Engineer: How does a nanobody grip a site where charged side chains, many of them arginines, lie among hydrophobic patches? That is the problem posed by 2-amino-4-hydroxy-6-hydroxymethyldihydropteridine pyrophosphokinase from Desulfovibrionaceae.

The target sequence is: MTEAFICLGSNLGNPEQNLTDALERIENEEGIRIKTLSSVYFTEPQNVKEQPWFANRVACLECDEHLSATELLKILLRIEIELGRDRSGAAVRFGPRMIDLDILFFGQDVVTSELLTLPHPRMTERAFVLVPLAEIASDMALPGKKILVREALNALSYRVDGQKIWQDE

The starting nanobody is: EVQLLESGGGLVQPGGSLRLSCAASGRGFSSYNYAWFRQAPGKERELVSEINIVGFTLYADSVKGRFTISRDNSKNTLYLQMNSLKPEDTAVYYCNADKSYLGDYEDYWGQGTLVTVSS

Analyst: The structures and binding effects, however plausible, are all computed rather than measured. Numbering runs sequentially along each chain, with no antibody scheme. At the start, the binder's CDR2 lies against the target helix bearing K74, L77, R78 and I81, while CDR3 reaches the target's strands and nearby loops. Each candidate is built from the best so far, the working design, and compared with it.

Engineer: What does L102A do in CDR3?

Analyst: It ranks worse. The binder's leucine nestles among target C7, D102, L104, H120, R122, M123, F128 and V129, and its backbone hydrogen-bonds to target R126. With alanine the binder shifts, and this position makes only a backbone hydrogen bond to target D102. A methyl group is probably too small to fill that partly hydrophobic pocket.

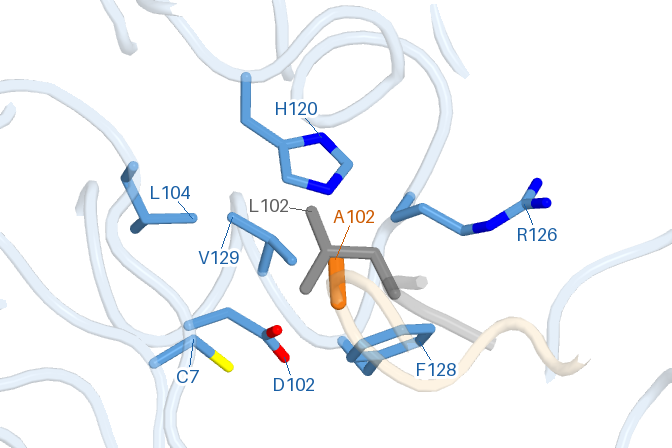
Binder substitution L102A, with the old side chain gray, the new one orange, and target residues including C7, L104, F128 and V129 blue. Only one of the repeated predictions is pictured each time, with dashes for its possible hydrogen bonds; only those that persist from model to model count as bonds in the text.

Engineer: And L102N, at the same position?

Analyst: That candidate ranks far worse, so leucine stays. The binder cannot be placed reliably, which leaves no new contacts to describe. Asparagine is close to leucine in size, so the likely trouble is burying a polar amide beside target L104, F128 and V129.

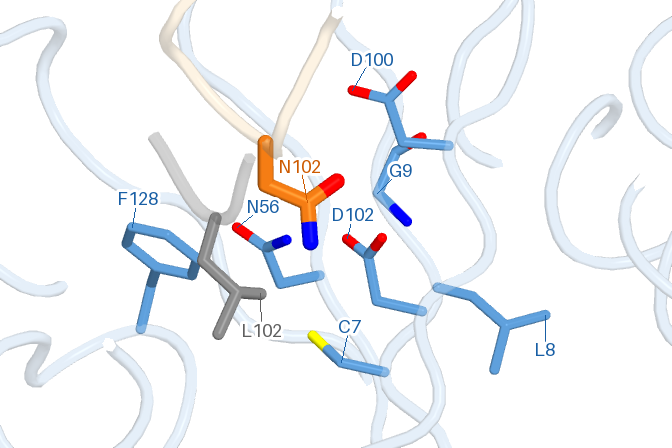
Binder substitution L102N, with target residues including C7, D100, D102 and F128.

Engineer: Further along CDR3, how does Y105I fare?

Analyst: It ranks about the same and is not kept. Tyrosine rests against target F54 and R97 and hydrogen-bonds to target D100. Isoleucine finds no lasting partner, although binder D98 picks up a contact with target P96. The tyrosine seems to contribute less than its contacts suggest.

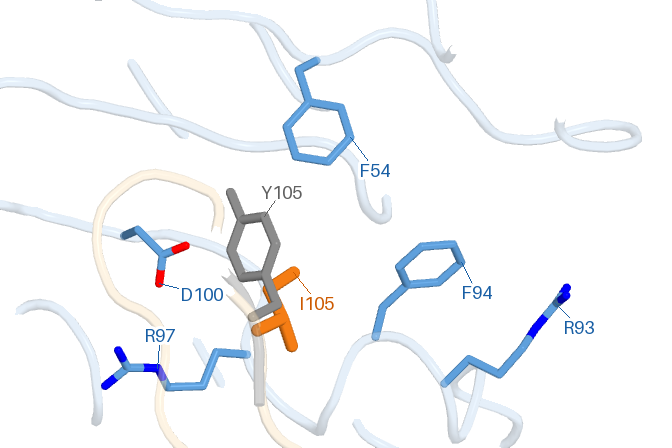
Binder substitution Y105I, with target F54, R93, F94, R97 and D100.

Engineer: What about Y105D/E106V, both in CDR3?

Analyst: The pair ranks far worse, with no dependable arrangement of the complex. It removes the tyrosine and a glutamate that has no consistent target contact. An aspartate near target D100 could be repelled, or valine could alter the loop's shape, but their effects cannot be separated.

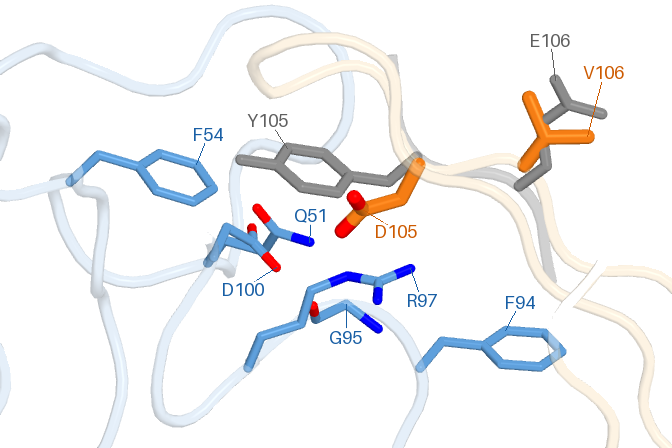
Binder substitutions Y105D/E106V, with target residues including F54, R97 and D100.

Engineer: Staying in that loop, what comes of G103R/Y105H?

Analyst: This one ranks worse. Binder G103 only grazes target N47 and F128, whereas arginine hydrogen-bonds to target T43 and the backbone of E44, and leans on F54 and F128. Histidine gives up the tyrosine's interactions and just brushes target P96 and D100. The binder also moves, and its L102 loses the backbone bond to target R126. The new contacts may come at the cost of how the loop sits, though neither substitution can be blamed alone.

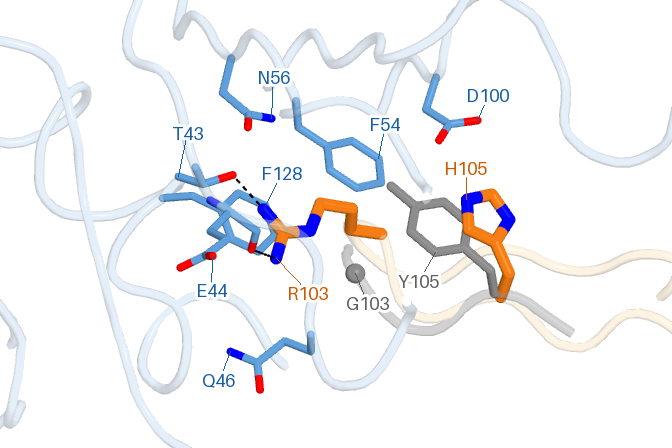
Binder substitutions G103R/Y105H, with target residues including T43, E44, F54, D100 and F128.

Engineer: Over in CDR2, what is the effect of V54I?

Analyst: Isoleucine ranks worse than valine. Both lie against K74 and L77 on the target helix, so the contacts do not explain the difference. One possibility is that the spot has little room for an extra carbon.

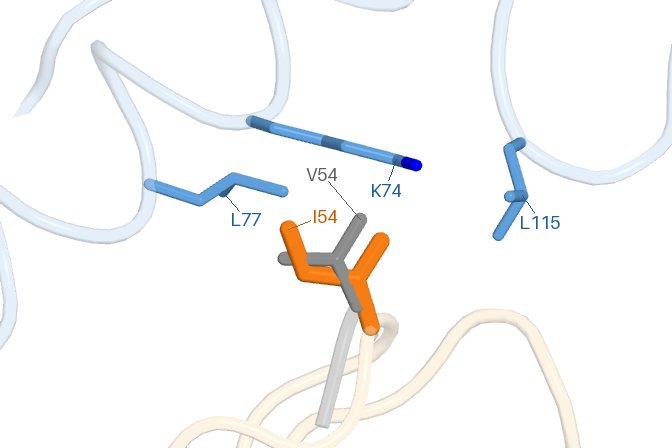
Binder substitution V54I, with target K74, L77 and L115.

Engineer: And T57Y, also in CDR2?

Analyst: The ranking is essentially unchanged. Threonine and tyrosine alike only skim target I81, so the ring appears to find little to cover. Elsewhere, binder E50 gains a salt bridge to target R97, and binder D104 a hydrogen bond to target N47, without evident benefit. The start remains the working design.

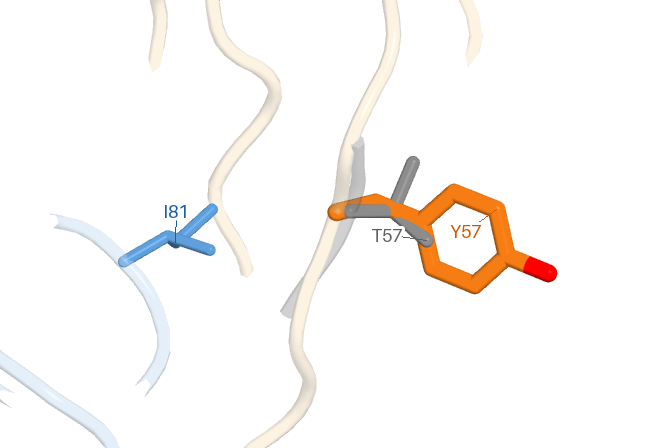
Binder substitution T57Y, with target I81.

Engineer: N52V/D104Y changes CDR2 and CDR3 together. Where does it land?

Analyst: It ranks far worse, and no trustworthy placement emerges. In the working design, binder N52 hydrogen-bonds to the backbone of target L77, and binder D104 forms salt bridges with target R122 and R126. Valine's side chain cannot hydrogen-bond, and tyrosine has no negative charge to offer the arginines. Either loss, or both, could be responsible.

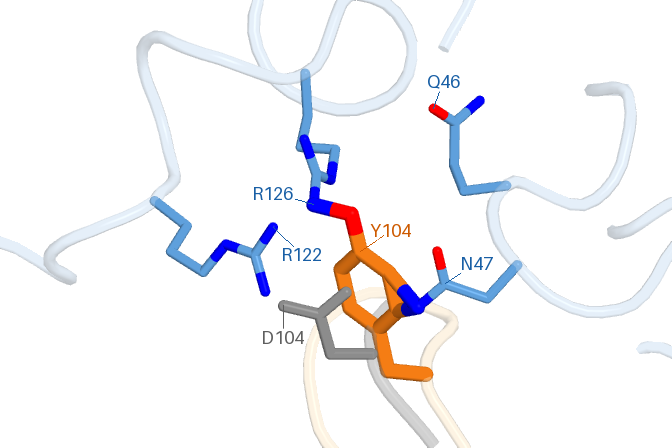
Binder substitution D104Y, with target Q46, N47, R122 and R126.

Engineer: What happens with Y34M in CDR1?

Analyst: It ranks better and becomes the working design. Neither residue keeps contact with the target, and the one gain is elsewhere, where binder Y105 settles against target G95. Methionine may change how the nanobody supports its loops, but the contacts offer no direct explanation.

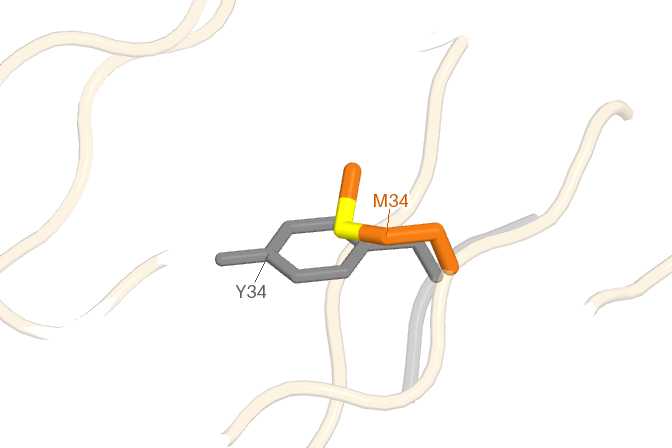
Binder substitution Y34M, with no target residue near enough to be drawn.

Engineer: With that methionine in place, how does Y101S in CDR3 compare?

Analyst: Serine ranks better and is carried forward. Tyrosine lies across target H120, P121 and R122, whereas serine hydrogen-bonds to target D102 and H120. Next door, binder L102 gains a backbone hydrogen bond to target D102, and binder D104 replaces it in packing against target R122. A small hydroxyl side chain plausibly suits these polar partners and lets the loop sit more snugly.

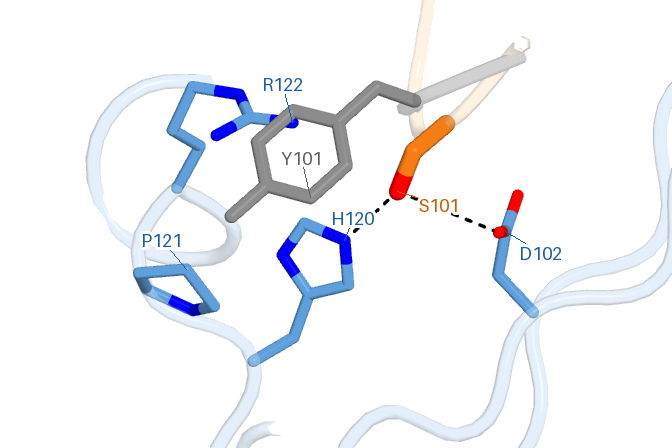
Binder substitution Y101S, with target D102, H120, P121 and R122.

Engineer: What about S30A/D98F, in CDR1 and CDR3?

Analyst: Together they rank better, and both join the working design. By now binder S30 makes only glancing contact with target E114, and alanine is similarly peripheral beside target E114 and L115. At binder position 98, a salt bridge to target R97 gives way to phenylalanine lying against that same arginine. Aromatic rings can pair well with arginine's flat guanidinium group, which might help here, but neither substitution is assessed alone.

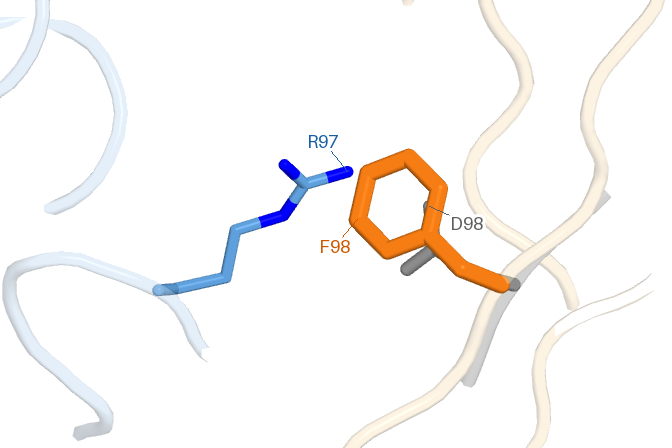
Binder substitution D98F, with target R97.

Engineer: Back at binder position 105, what does Y105R give?

Analyst: It ranks about level, so tyrosine stays. In this working design, tyrosine contacts target G95 and P96 and hydrogen-bonds to the G95 backbone. Arginine instead forms a salt bridge with target D100, hydrogen-bonds to N11 and meets F54. Binder D107 gains contact with target F94, but binder F37 and E50 lose interactions with target R93, as does binder R45 with target F94. The gains and losses may cancel.

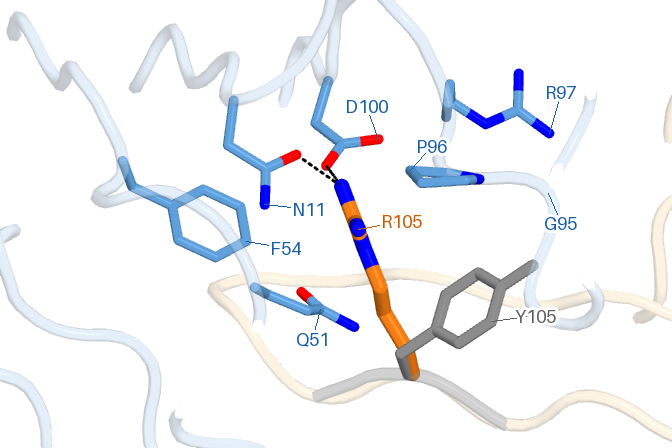
Binder substitution Y105R, with target residues including N11, F54, G95, P96 and D100.

Engineer: How does N52I fare in CDR2?

Analyst: It ranks far worse. Isoleucine makes nonpolar contact with target L77 and I81 but gives up asparagine's hydrogen bond to the L77 backbone. Although binder F56 gains contact with target I81, binder R45, E50 and F98 lose their packing with target F94, I81 and R97, respectively. That hydrogen bond probably helps position CDR2, which would also fit the earlier candidate containing N52V.

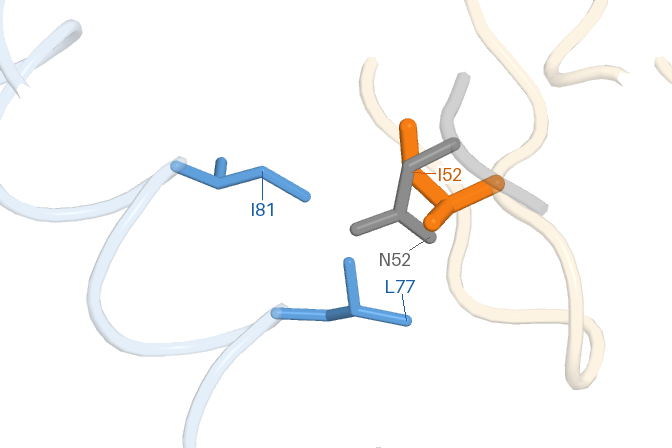
Binder substitution N52I, with target L77 and I81.

Engineer: And E50Q, at the start of CDR2?

Analyst: There is no real change in rank, and glutamate is retained. It sits against target I81 and forms a salt bridge with target R93, while neutral glutamine scarcely reaches I81. Binder R45 and F98 also lose their contacts with target F94 and R97, and binder Y105 its hydrogen bond to target G95. The charge appears dispensable, though it is unclear why these losses cost so little.

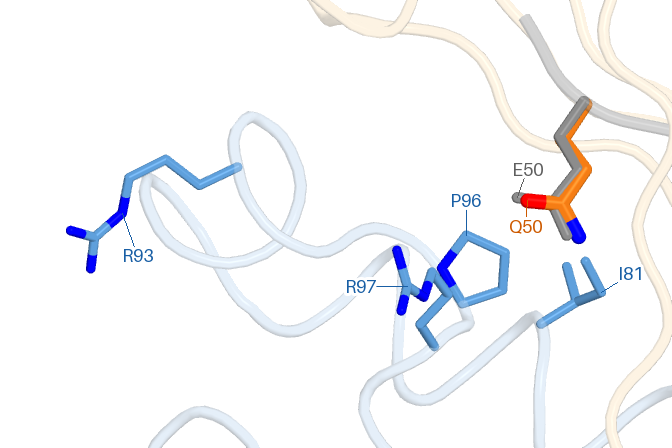
Binder substitution E50Q, with target I81, R93, P96 and R97.

Engineer: What does S101K do in CDR3?

Analyst: Lysine ranks worse. Serine hydrogen-bonds to target D102 and H120, and through its backbone to target R122, while lysine has only faint contact with D102 and H120. Binder F56 gains contact with target I81, but binder F37 and E50 lose interactions with target R93, and binder D104 no longer packs against target R122. Although its charge complements an aspartate, lysine is probably too long to reproduce serine's bonds.

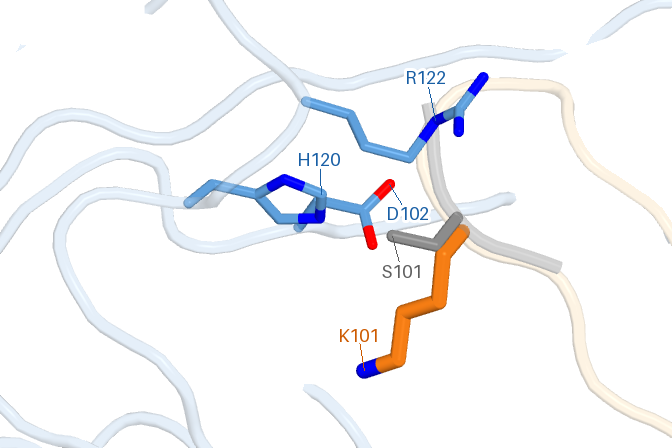
Binder substitution S101K, with target D102, H120 and R122.

Engineer: Returning to CDR2, how about V54L?

Analyst: That ranks far worse. Leucine still meets target K74 and L77, but the binder changes position. Its Y105 trades the hydrogen bond to target G95 for contacts with target R93 and F94, its R45 leaves F94, and its E50 loses the salt bridge to R93. Taken with V54I, this suggests that side chains larger than valine fit poorly against the helix.

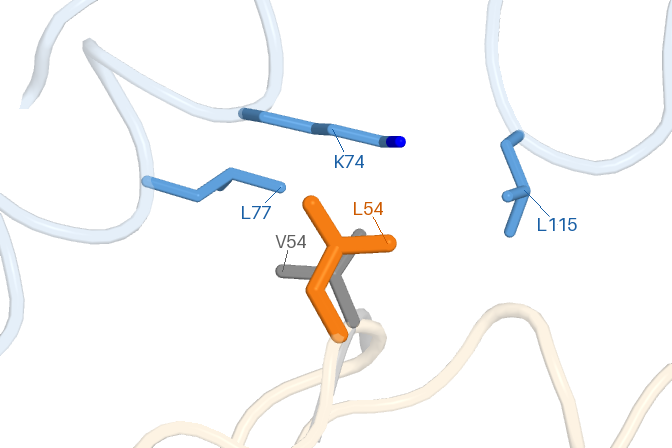
Binder substitution V54L, with target K74, L77 and L115.

Engineer: And L58Y, in the same loop?

Analyst: It ranks on a par with the working design and is not adopted. Leucine touches target I81 and R85, whereas tyrosine keeps only I81. Binder F37 and E50 lose interactions with target R93, and binder R45 with target F94. Either side chain may cover target I81 well enough.

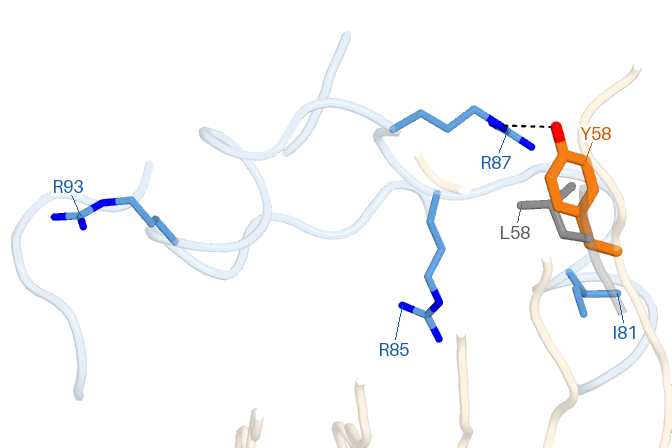
Binder substitution L58Y, with target I81, R85, R87 and R93.

Engineer: Which design is best overall?

Analyst: The one carrying S30A/Y34M/D98F/Y101S. It ranks far better than the start, and its interface is predicted with confidence.

Its sequence is: EVQLLESGGGLVQPGGSLRLSCAASGRGFASYNMAWFRQAPGKERELVSEINIVGFTLYADSVKGRFTISRDNSKNTLYLQMNSLKPEDTAVYYCNAFKSSLGDYEDYWGQGTLVTVSS

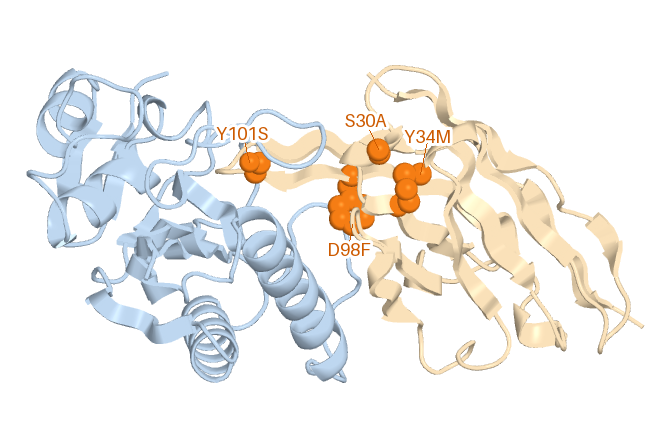
The whole final complex, with the target pale blue, the binder pale orange, and side chains that differ from the start as orange spheres.

Engineer: So what does this target want from a binder?

Analyst: In CDR3, the predictions favor leucine at 102, filling the pocket around target C7, L104, F128 and V129, beside a small serine at 101 that hydrogen-bonds to target D102 and H120. In CDR2, they favor asparagine at 52 for the backbone of target L77, and a compact valine at 54. Methionine is preferred at binder position 34, apparently for indirect reasons.

The favored design also sets binder D104 against target R122 and R126, and binder F98, introduced with A30, against target R97, though that evidence comes only from paired substitutions. Binder positions 50, 57, 58 and 105 tolerate the single substitutions tried, without gaining from them.

For predicted binding, avoid shrinking binder L102 or making it polar, putting tyrosine or lysine at 101, making 52 hydrophobic, or enlarging 54. At these positions, a close fit and well-placed hydrogen bonds appear to matter more than added bulk.